# Substitutions in a nanobody against a YgiT-type zinc finger protein

## Starting design

The starting design is a 118-residue nanobody (VHH) modelled against a YgiT-type zinc finger protein from Thiohalocapsa. All structures and binding effects are computed, not measured, and may be mistaken.

Target: MPPPALNCPNCATQRLEAVLVRYRHRLGGHALIVEDVPCLRCPECGEEYLDIATLKLIESAHTAFRDRDRNRDTTQTRRARFADLGLP

Starting nanobody: QVQLVEYGGGSVQAGGYLRLSCVASGSISSIMAVGWYRQAPGKERELVASIFSFGLTNYADSVKGRFTISRDNAKNTVYLQMNSLKPEDTAVYYCAAFSLYGGPKTYWGQGTQVTVSS

Predicted complex (target, then binder):
């Protein structure tokens, strides 16, 4: 089955498309840049929609990275791919 | 895995009302949107209304002002209140849930018949 037709809740006239985006998440002075994050994007108005499960996974991964980073008293940016965040 | 079951279909005269329920079970925390779709005989399935986990809704032009989609999170249920029903609303109504986490997935219910007679 193809994905269901979902119209953009902002502009109502365009079907949303599944795309991969770069997402930056901040936790205090620490930043996590996550590549290839799945989202729904409206091709007309450009609004991007992430689901709650995606945001929770990113938040949990970010907390783990920050807690393991021995230099947490400095600003630090970590990079990861989304697919790697769910692996044990 | 998400299972969806539709309730509330039936026969009603034009001008009447029905409320459809879509009850979700399973791994429902990943559902990003739920939509009601309908398909009349010989026609393509069309979106009627949708509700996103972040609260926004959409409606087809043909049902705006007559149909309302809503959600009761305590019951894991999405409703479609259908007022001022017309014979052209006659169709099998399906609910579908869309999950994006782990790749796009669509879960469909079995459908419930709505018949509006003049």
């Amino acid at each position: 089955m193809p994905p269901p037709a979902l119209n953009c809740p902002n502009c109502a006239t365009q079907r949303l498309e599944a795309v991969l985006v770069r997402y930056r998440h901040r936790l205090g002075g620490h930043a996590l840049i996550v590549e290839d994050v799945p989202c729904l994007r409206c091709p007309e108005c450009g609004e991007e929609y992430l689901d709650i499960a995606t945001l929770k996974l990113i938040e949990s991964a970010h907390t783990a990275f920050r807690d393991r980073d021995r230099n947490r008293d400095t600003t630090q940016t970590r990079r990861a791919r989304f697919a790697d965040l769910g692996l044990p | 895995q998400v299972q969806l079951v539709e309730y509330g279909g039936g026969s009603v005269q034009a001008g009447g009302y029905l409320r459809l329920s879509c009850v979700a079970s399973g791994s429902i925390s990943s559902i990003m949107a739920v939509g009601w779709y309908r398909q009349a005989p010989g026609k393509e399935r069309e979106l009627v209304a949708s509700i996103f986990s972040f609260g926004l809704t959409n409606y087809a032009d043909s049902v705006k002002g007559r149909f309302t989609i809503s959600r009761d999170n305590a019951k894991n249920t999405v409703y479609l209140q259908m007022n001022s029903l017309k014979p052209e609303d006659t169709a099998v109504y399906y609910c579908a849930a869309f999950s994006l986490y782990g790749g796009p997935k669509t879960y469909w219910g079995q459908g419930t018949q709505v018949t509006v007679s003049s």

Numbering is sequential along each chain, not by an antibody scheme. The nanobody's framework lies along the target's N-terminus, CDR2 covers the loop around target Pro9, and CDR1 meets target Leu40 and Tyr49 to Asp51. CDR3 spans the strand at target Pro38 to Leu40 and helical residues Leu57 and Phe82.

All substitutions are in the nanobody. Each variant is built on and compared with the reference, the best design so far.

## Leu100Gly

Once Leu100Gly is in the sequence, predicted affinity is far lower. Leu100 in CDR3 rests on target Pro38, Cys39 and Leu40. The variant has no reliable pose, plausibly because glycine leaves this nonpolar patch uncovered and loosens the loop.

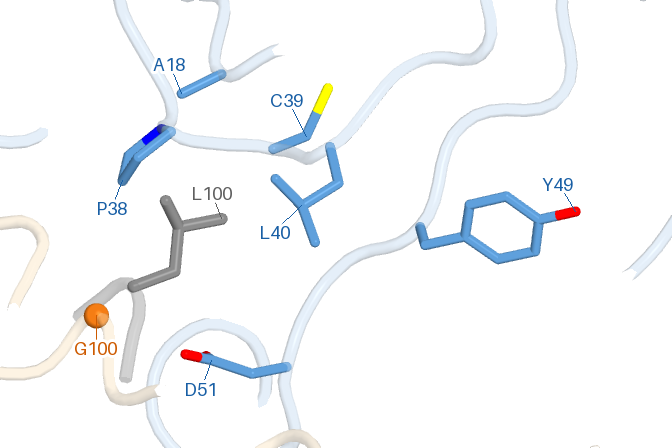
Leu100Gly overlaid on the earlier pose near target Pro38, Cys39 and Leu40, with the old side chain gray, the new orange and target residues blue. Here and below, any dashes link polar atoms that lie close in one sampled model; only those that persist from model to model count as bonds in the text.

## Ser53Asp

Following Ser53Asp, modelled binding is enhanced, and this variant becomes the reference. Ser53 in CDR2 only grazes target Ile52, whereas aspartate contacts target Asp51 and Ile52 and hydrogen-bonds to the Ile52 backbone. That bond may outweigh repulsion from Asp51. Nanobody Asn58 also gains a bond to the target Ala12 backbone.

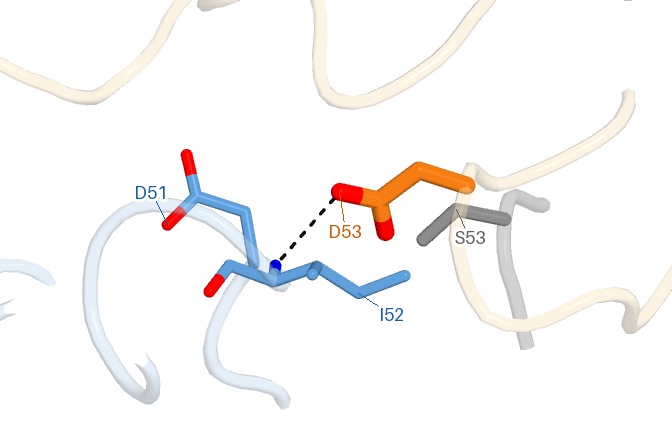
Ser53Asp with target Asp51 and Ile52.

## Ser30Arg/Phe52Leu/Thr57Glu/Leu100Phe

The predicted affinity conferred by Ser30Arg/Phe52Leu/Thr57Glu/Leu100Phe trails the reference's by a wide margin. Charges replace two peripheral residues, while Phe52, on target Pro9 and Leu16, and Leu100 both change shape. No dependable pose emerges, and the cause cannot be isolated.

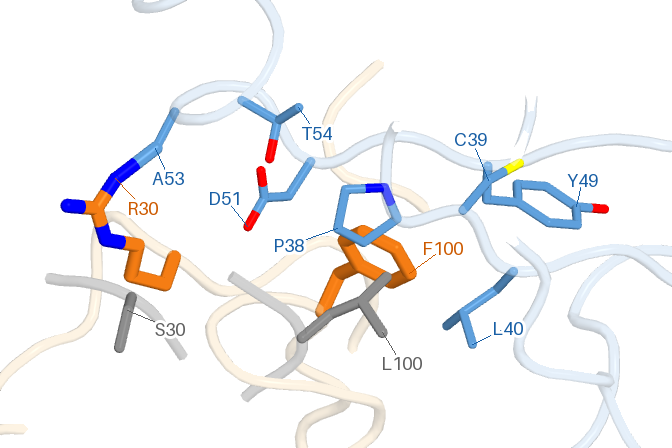
Leu100Phe and Ser30Arg with target Pro38, Leu40 and Asp51.

## Phe52Tyr

Here Phe52Tyr lowers predicted binding. Tyrosine keeps the contacts with target Pro9 and Leu16, adds Leu6 and hydrogen-bonds to the Asn7 backbone. Nanobody Asn58, however, loses its hold on target Ala12, so accommodating the hydroxyl may cost more than it returns.

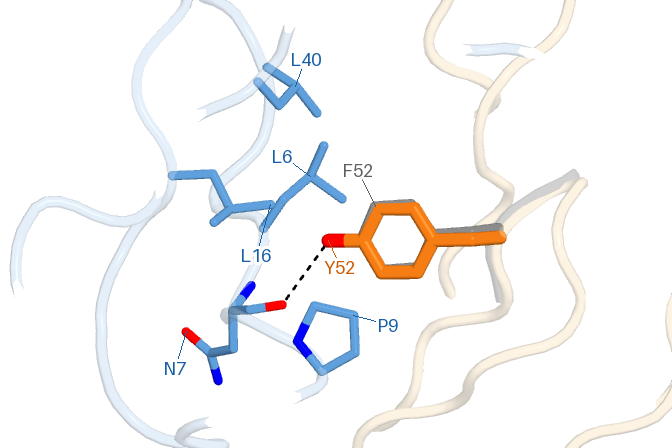
Phe52Tyr with target Leu6, Asn7, Pro9 and Leu16.

## Met32Ile/Phe54Pro/Asn58Tyr/Phe98Leu

With Met32Ile/Phe54Pro/Asn58Tyr/Phe98Leu in place, expected affinity is lower. The pose shifts: residue 32 leaves target Tyr49 to Asp51 for the strand around Pro38, and residue 98 leaves target Leu6 and Leu40 for Pro3. Pro54 disengages, and Tyr58 lacks asparagine's bonds to the target Cys8 and Ala12 backbone. Any of these could contribute.

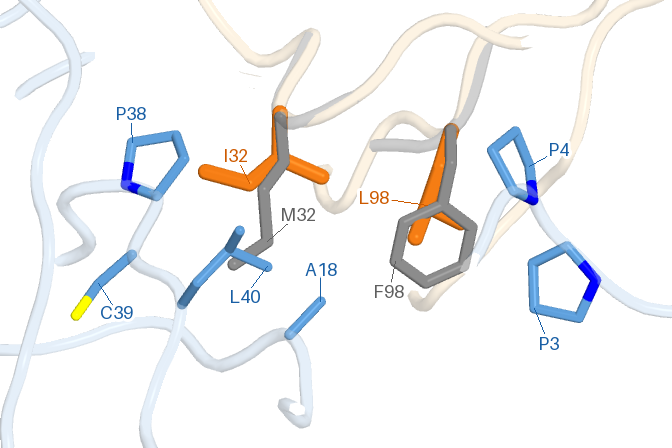
Met32Ile and Phe98Leu near target Pro3, Pro38 and Leu40, with the old binder overlaid on the new pose.

## Thr106Trp

After Thr106Trp, predicted binding is enhanced, and the substitution is carried forward. Threonine in CDR3 touches only target Pro4, while tryptophan also reaches Leu6. The broad indole probably covers this proline-rich, nonpolar stretch more fully.

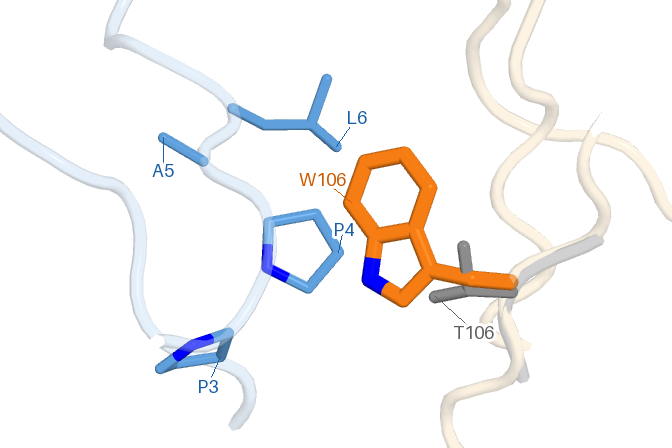
Thr106Trp with target Pro3 to Leu6.

## Val34Met/Asp53Tyr/Ser99Gly/Trp106Thr

The affinity computed for Val34Met/Asp53Tyr/Ser99Gly/Trp106Thr falls far short of the reference's. Positions 34 and 99 stay clear of the target. Tyr53 bonds to the backbone of target Leu50 instead of Ile52, and Thr106 meets only target Pro3. Undoing both earlier gains is a likely, though unseparated, cause.

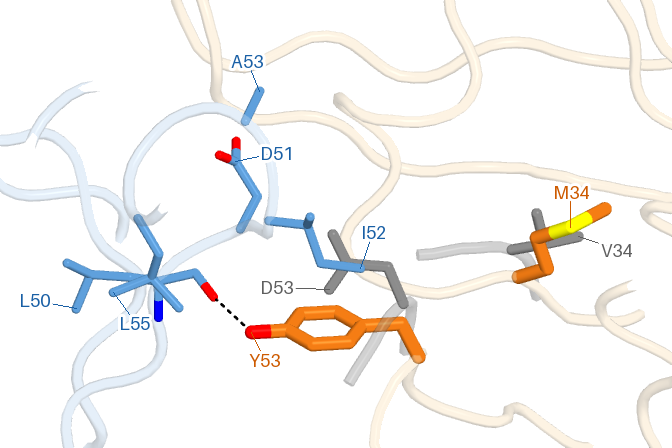
Asp53Tyr and Val34Met with target Leu50 to Ala53.

## Asp53Phe

Asp53Phe sharply lowers modelled binding. Phenylalanine still contacts target Asp51 and Ile52 and removes the charge repulsion, but it loses the Ile52 backbone bond. That bond appears to matter more than the repulsion, although nanobody Leu100 also slips off target Leu40.

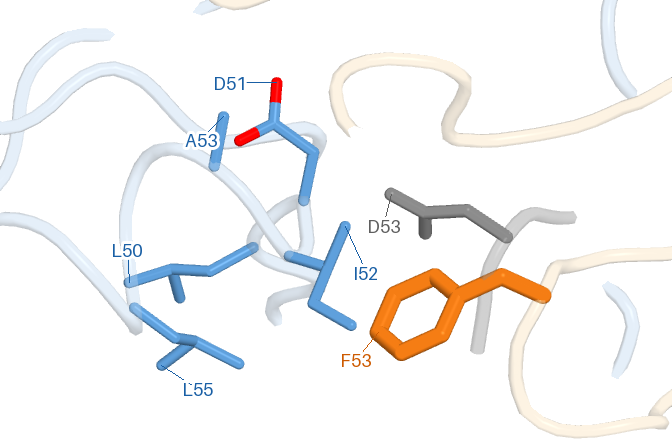
Asp53Phe with target Asp51 and Ile52.

## Tyr101Asn

Once Tyr101Asn is introduced, predicted affinity is about unchanged, and the reference keeps tyrosine. The CDR3 ring lies against target Leu57 and Phe82, whereas asparagine hydrogen-bonds to target Thr54. The polar contact seems to compensate for the lost packing.

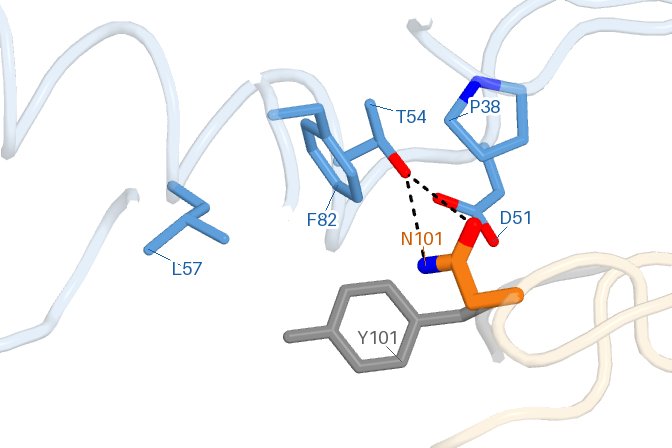
Tyr101Asn with target Thr54, Leu57 and Phe82.

## Phe98Leu

Following Phe98Leu, computed binding is reduced. Phenylalanine in CDR3 bridges target Leu6 and Leu40, but leucine retains only Leu40. The smaller side chain is apparently unable to span both.

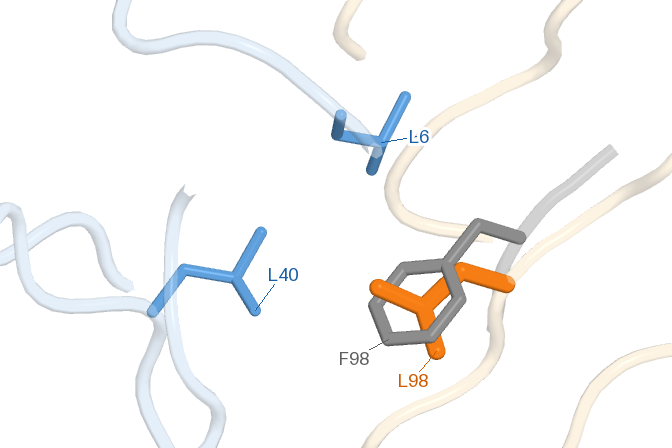
Phe98Leu with target Leu6 and Leu40.

## Ser29Ile/Phe52Ile/Thr57Trp/Tyr101Met

The expected affinity of Ser29Ile/Phe52Ile/Thr57Trp/Tyr101Met is far below the reference's. Ile52 gives up target Leu6, Pro9 and Leu16 and just brushes Asn7. Met101 trades target Leu57 for Ala53, while Ile29 and Trp57 add no firm contact. The lost packing at 52 is a plausible contributor, but it is not isolated.

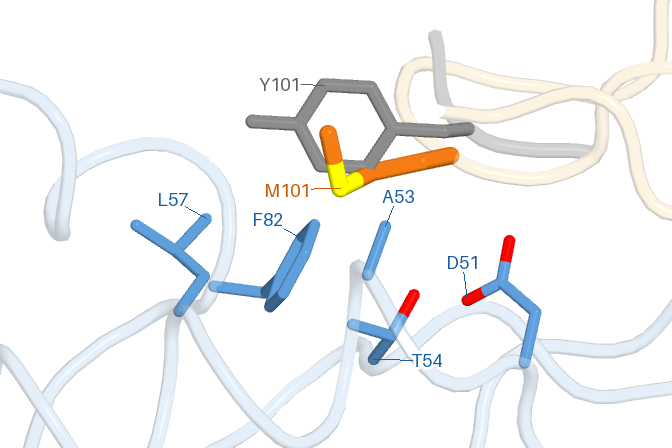
Tyr101Met with target Ala53, Leu57 and Phe82.

## Phe54Ile/Thr57Phe/Ser99Ile/Pro104Val

Here Phe54Ile/Thr57Phe/Ser99Ile/Pro104Val raises predicted binding, and all four substitutions enter the reference. Residue 54 moves from target Tyr49 to Asp51, and nanobody Leu56 picks up Tyr49. Phe57 remains marginal, Ile99 makes no lasting contact, and Val104 drops proline's contact with target Ala18. Nanobody Ala96 and Tyr101 gain target Pro4 and Ala53, respectively. These exchanges do not clearly explain the gain or single out one substitution.

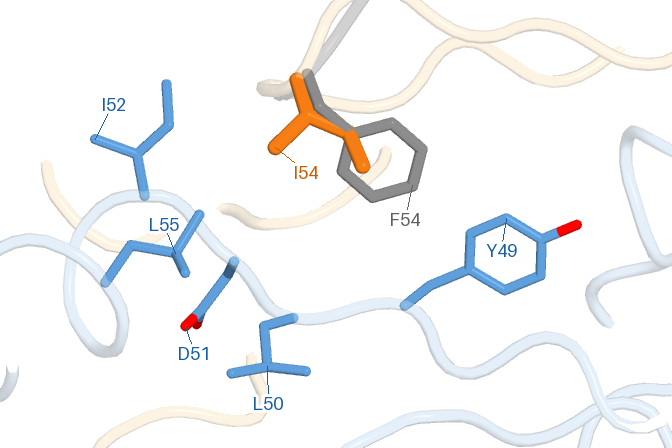
Phe54Ile with target Tyr49 and Asp51.

## Ser50Ile/Phe52Tyr/Phe57Tyr/Phe98Ile

With Ser50Ile/Phe52Tyr/Phe57Tyr/Phe98Ile, predicted affinity is much lower. The variant cannot be placed with confidence. It enlarges residue 50 beside target Leu6, repeats the unfavorable Phe52Tyr and removes the ring bridging target Leu6 and Leu40, so several causes are possible.

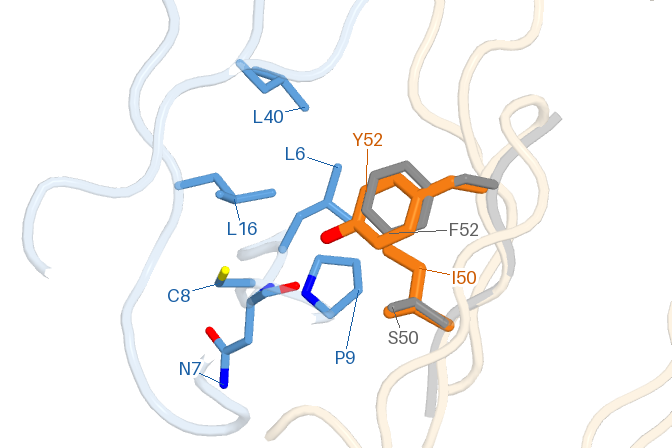
Phe52Tyr and Ser50Ile overlaid on the earlier pose near target Leu6, Pro9 and Leu16.

## Ala33Val/Asp53Tyr/Asn58Asp/Gly102Tyr

After Ala33Val/Asp53Tyr/Asn58Asp/Gly102Tyr, modelled binding is greatly reduced. The pose is too uncertain to assign new contacts. In the reference, Ala33 sits against target Leu6, Asp53 and Asn58 bond to target backbone, and Gly102 is unengaged. Disturbing both polar anchors may contribute.

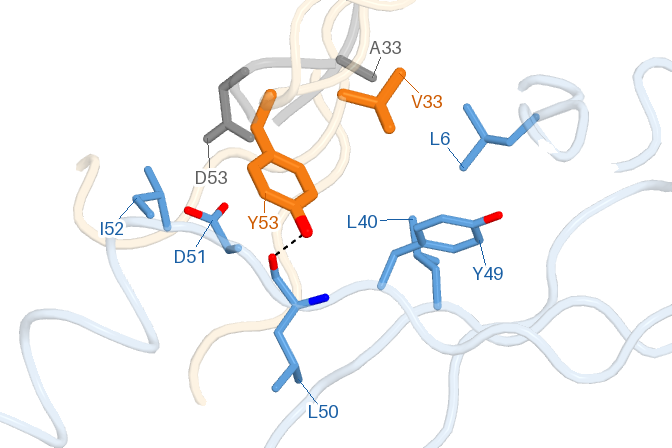
Asp53Tyr and Ala33Val with target Leu6, Asp51 and Ile52.

## Tyr101Thr

The predicted affinity conferred by Tyr101Thr trails that of the reference. Tyr101 now contacts target Ala53, Thr54, Leu57 and Phe82, and its backbone bonds to Asp51. Threonine keeps only the Thr54 and Phe82 contacts. Unlike asparagine in the earlier background, it forms no hydrogen bond to Thr54, which may leave the loss uncompensated.

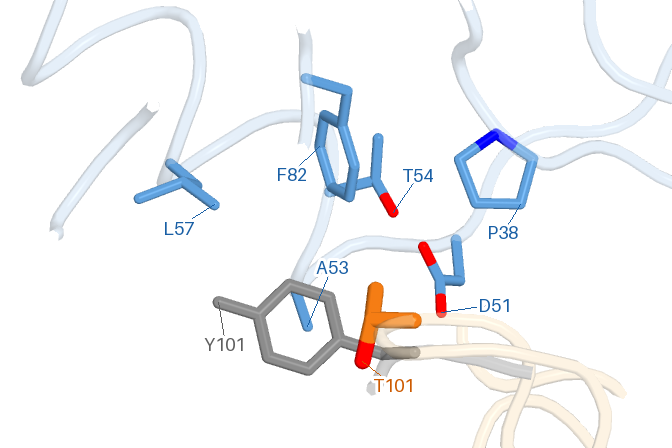
Tyr101Thr with target Asp51, Thr54, Leu57 and Phe82.

## Trp106Phe

Trp106Phe lowers computed binding. In this reference, tryptophan lies along target Pro2, Pro3 and Pro4. Phenylalanine misses Pro2, suggesting that ring size matters as well as aromatic character.

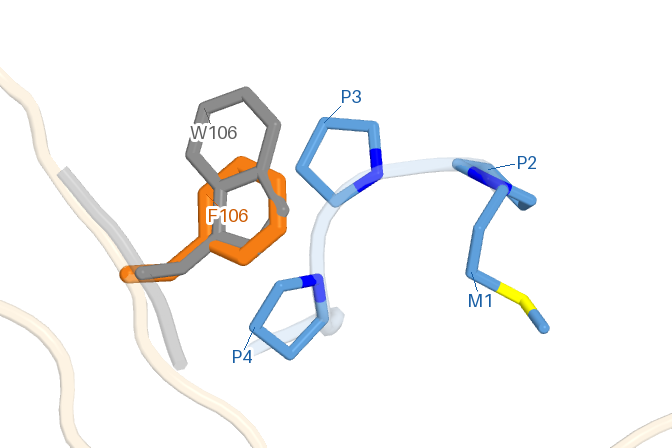
Trp106Phe with target Met1 to Pro4.

## Leu100Thr

Once Leu100Thr is present, expected affinity is far lower. Threonine keeps target Cys39 and hydrogen-bonds to Asp51, but it loses Pro38. Nanobody Ala33, Leu56 and Asn58 also lose contacts, while others gain some. As with glycine, the result suggests that leucine's nonpolar bulk matters, and new polar bonds do not replace it.

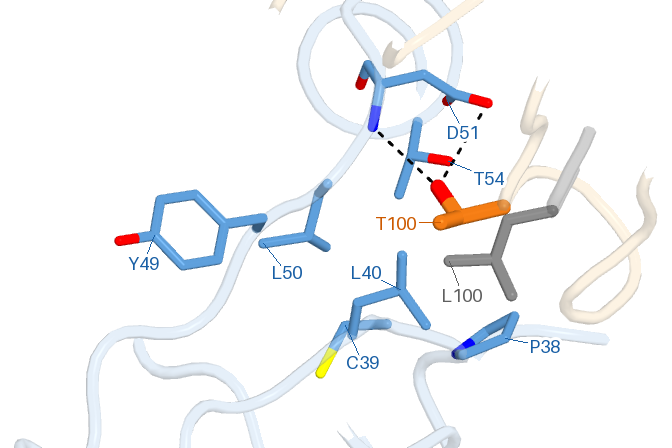
Leu100Thr with target Pro38, Cys39 and Asp51.

## Phe52Tyr/Asp53Ser/Phe57Thr/Trp106Thr

Following Phe52Tyr/Asp53Ser/Phe57Thr/Trp106Thr, predicted binding is severely reduced. No trustworthy pose is obtained. The variant removes the aspartate bonded to target Ile52 and the indole over the target's prolines, and it adds the hydroxyl at 52, so the penalties may accumulate.

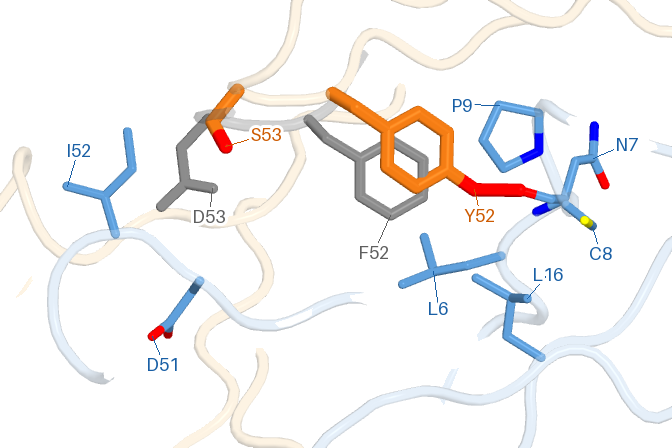
Phe52Tyr and Asp53Ser with target Pro9, Leu16, Asp51 and Ile52.

## Trp106Thr

The modelled affinity with Trp106Thr lies far below the reference's. Threonine keeps target Pro4 but releases Pro2 and Pro3, and nanobody Tyr37, Ala96 and Phe98 also lose contacts. The order of tryptophan, phenylalanine and then threonine is consistent with a need for broad coverage of the prolines.

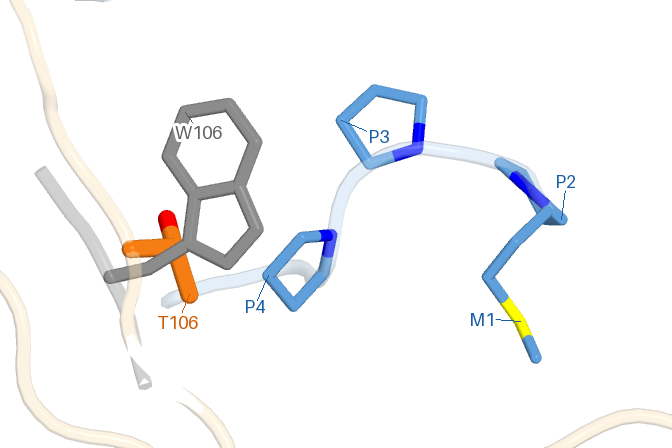
Trp106Thr with target Met1 to Pro4.

## Best design and the target's preferences

The best design carries Ser53Asp/Phe54Ile/Thr57Phe/Ser99Ile/Pro104Val/Thr106Trp. It is predicted to bind far better than the starting design, with a confidently modelled interface.

Final nanobody: QVQLVEYGGGSVQAGGYLRLSCVASGSISSIMAVGWYRQAPGKERELVASIFDIGLFNYADSVKGRFTISRDNAKNTVYLQMNSLKPEDTAVYYCAAFILYGGVKWYWGQGTQVTVSS

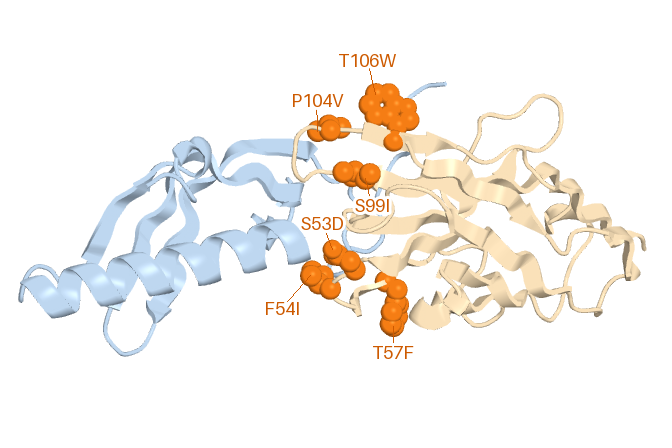
The final complex, with the target pale blue, the nanobody pale orange and side chains that differ from the start as orange spheres.

The predictions favor well-fitted hydrophobic side chains across most of this site: Trp106 over the target's N-terminal prolines, Phe98 between target Leu6 and Leu40, Leu100 on target Pro38 and Cys39, and Phe52 on target Pro9 and Leu16. The favored polar anchor is Asp53, bonded to the target Ile52 backbone despite the nearby Asp51. Nanobody Met32, Tyr37, Asn58 and Trp108 also carry the modelled interface, though none is tested alone.

Position 101 appears to accept either a large ring against the target's helices or a hydrogen-bonding partner for target Thr54. Ile54, Phe57, Ile99 and Val104 are supported only as a group. The predictions argue against smaller side chains at 98, 100 and 106, a hydroxyl on the ring at 52, and an aromatic residue at 53. Added hydrogen bonds are not expected to help when they displace established packing.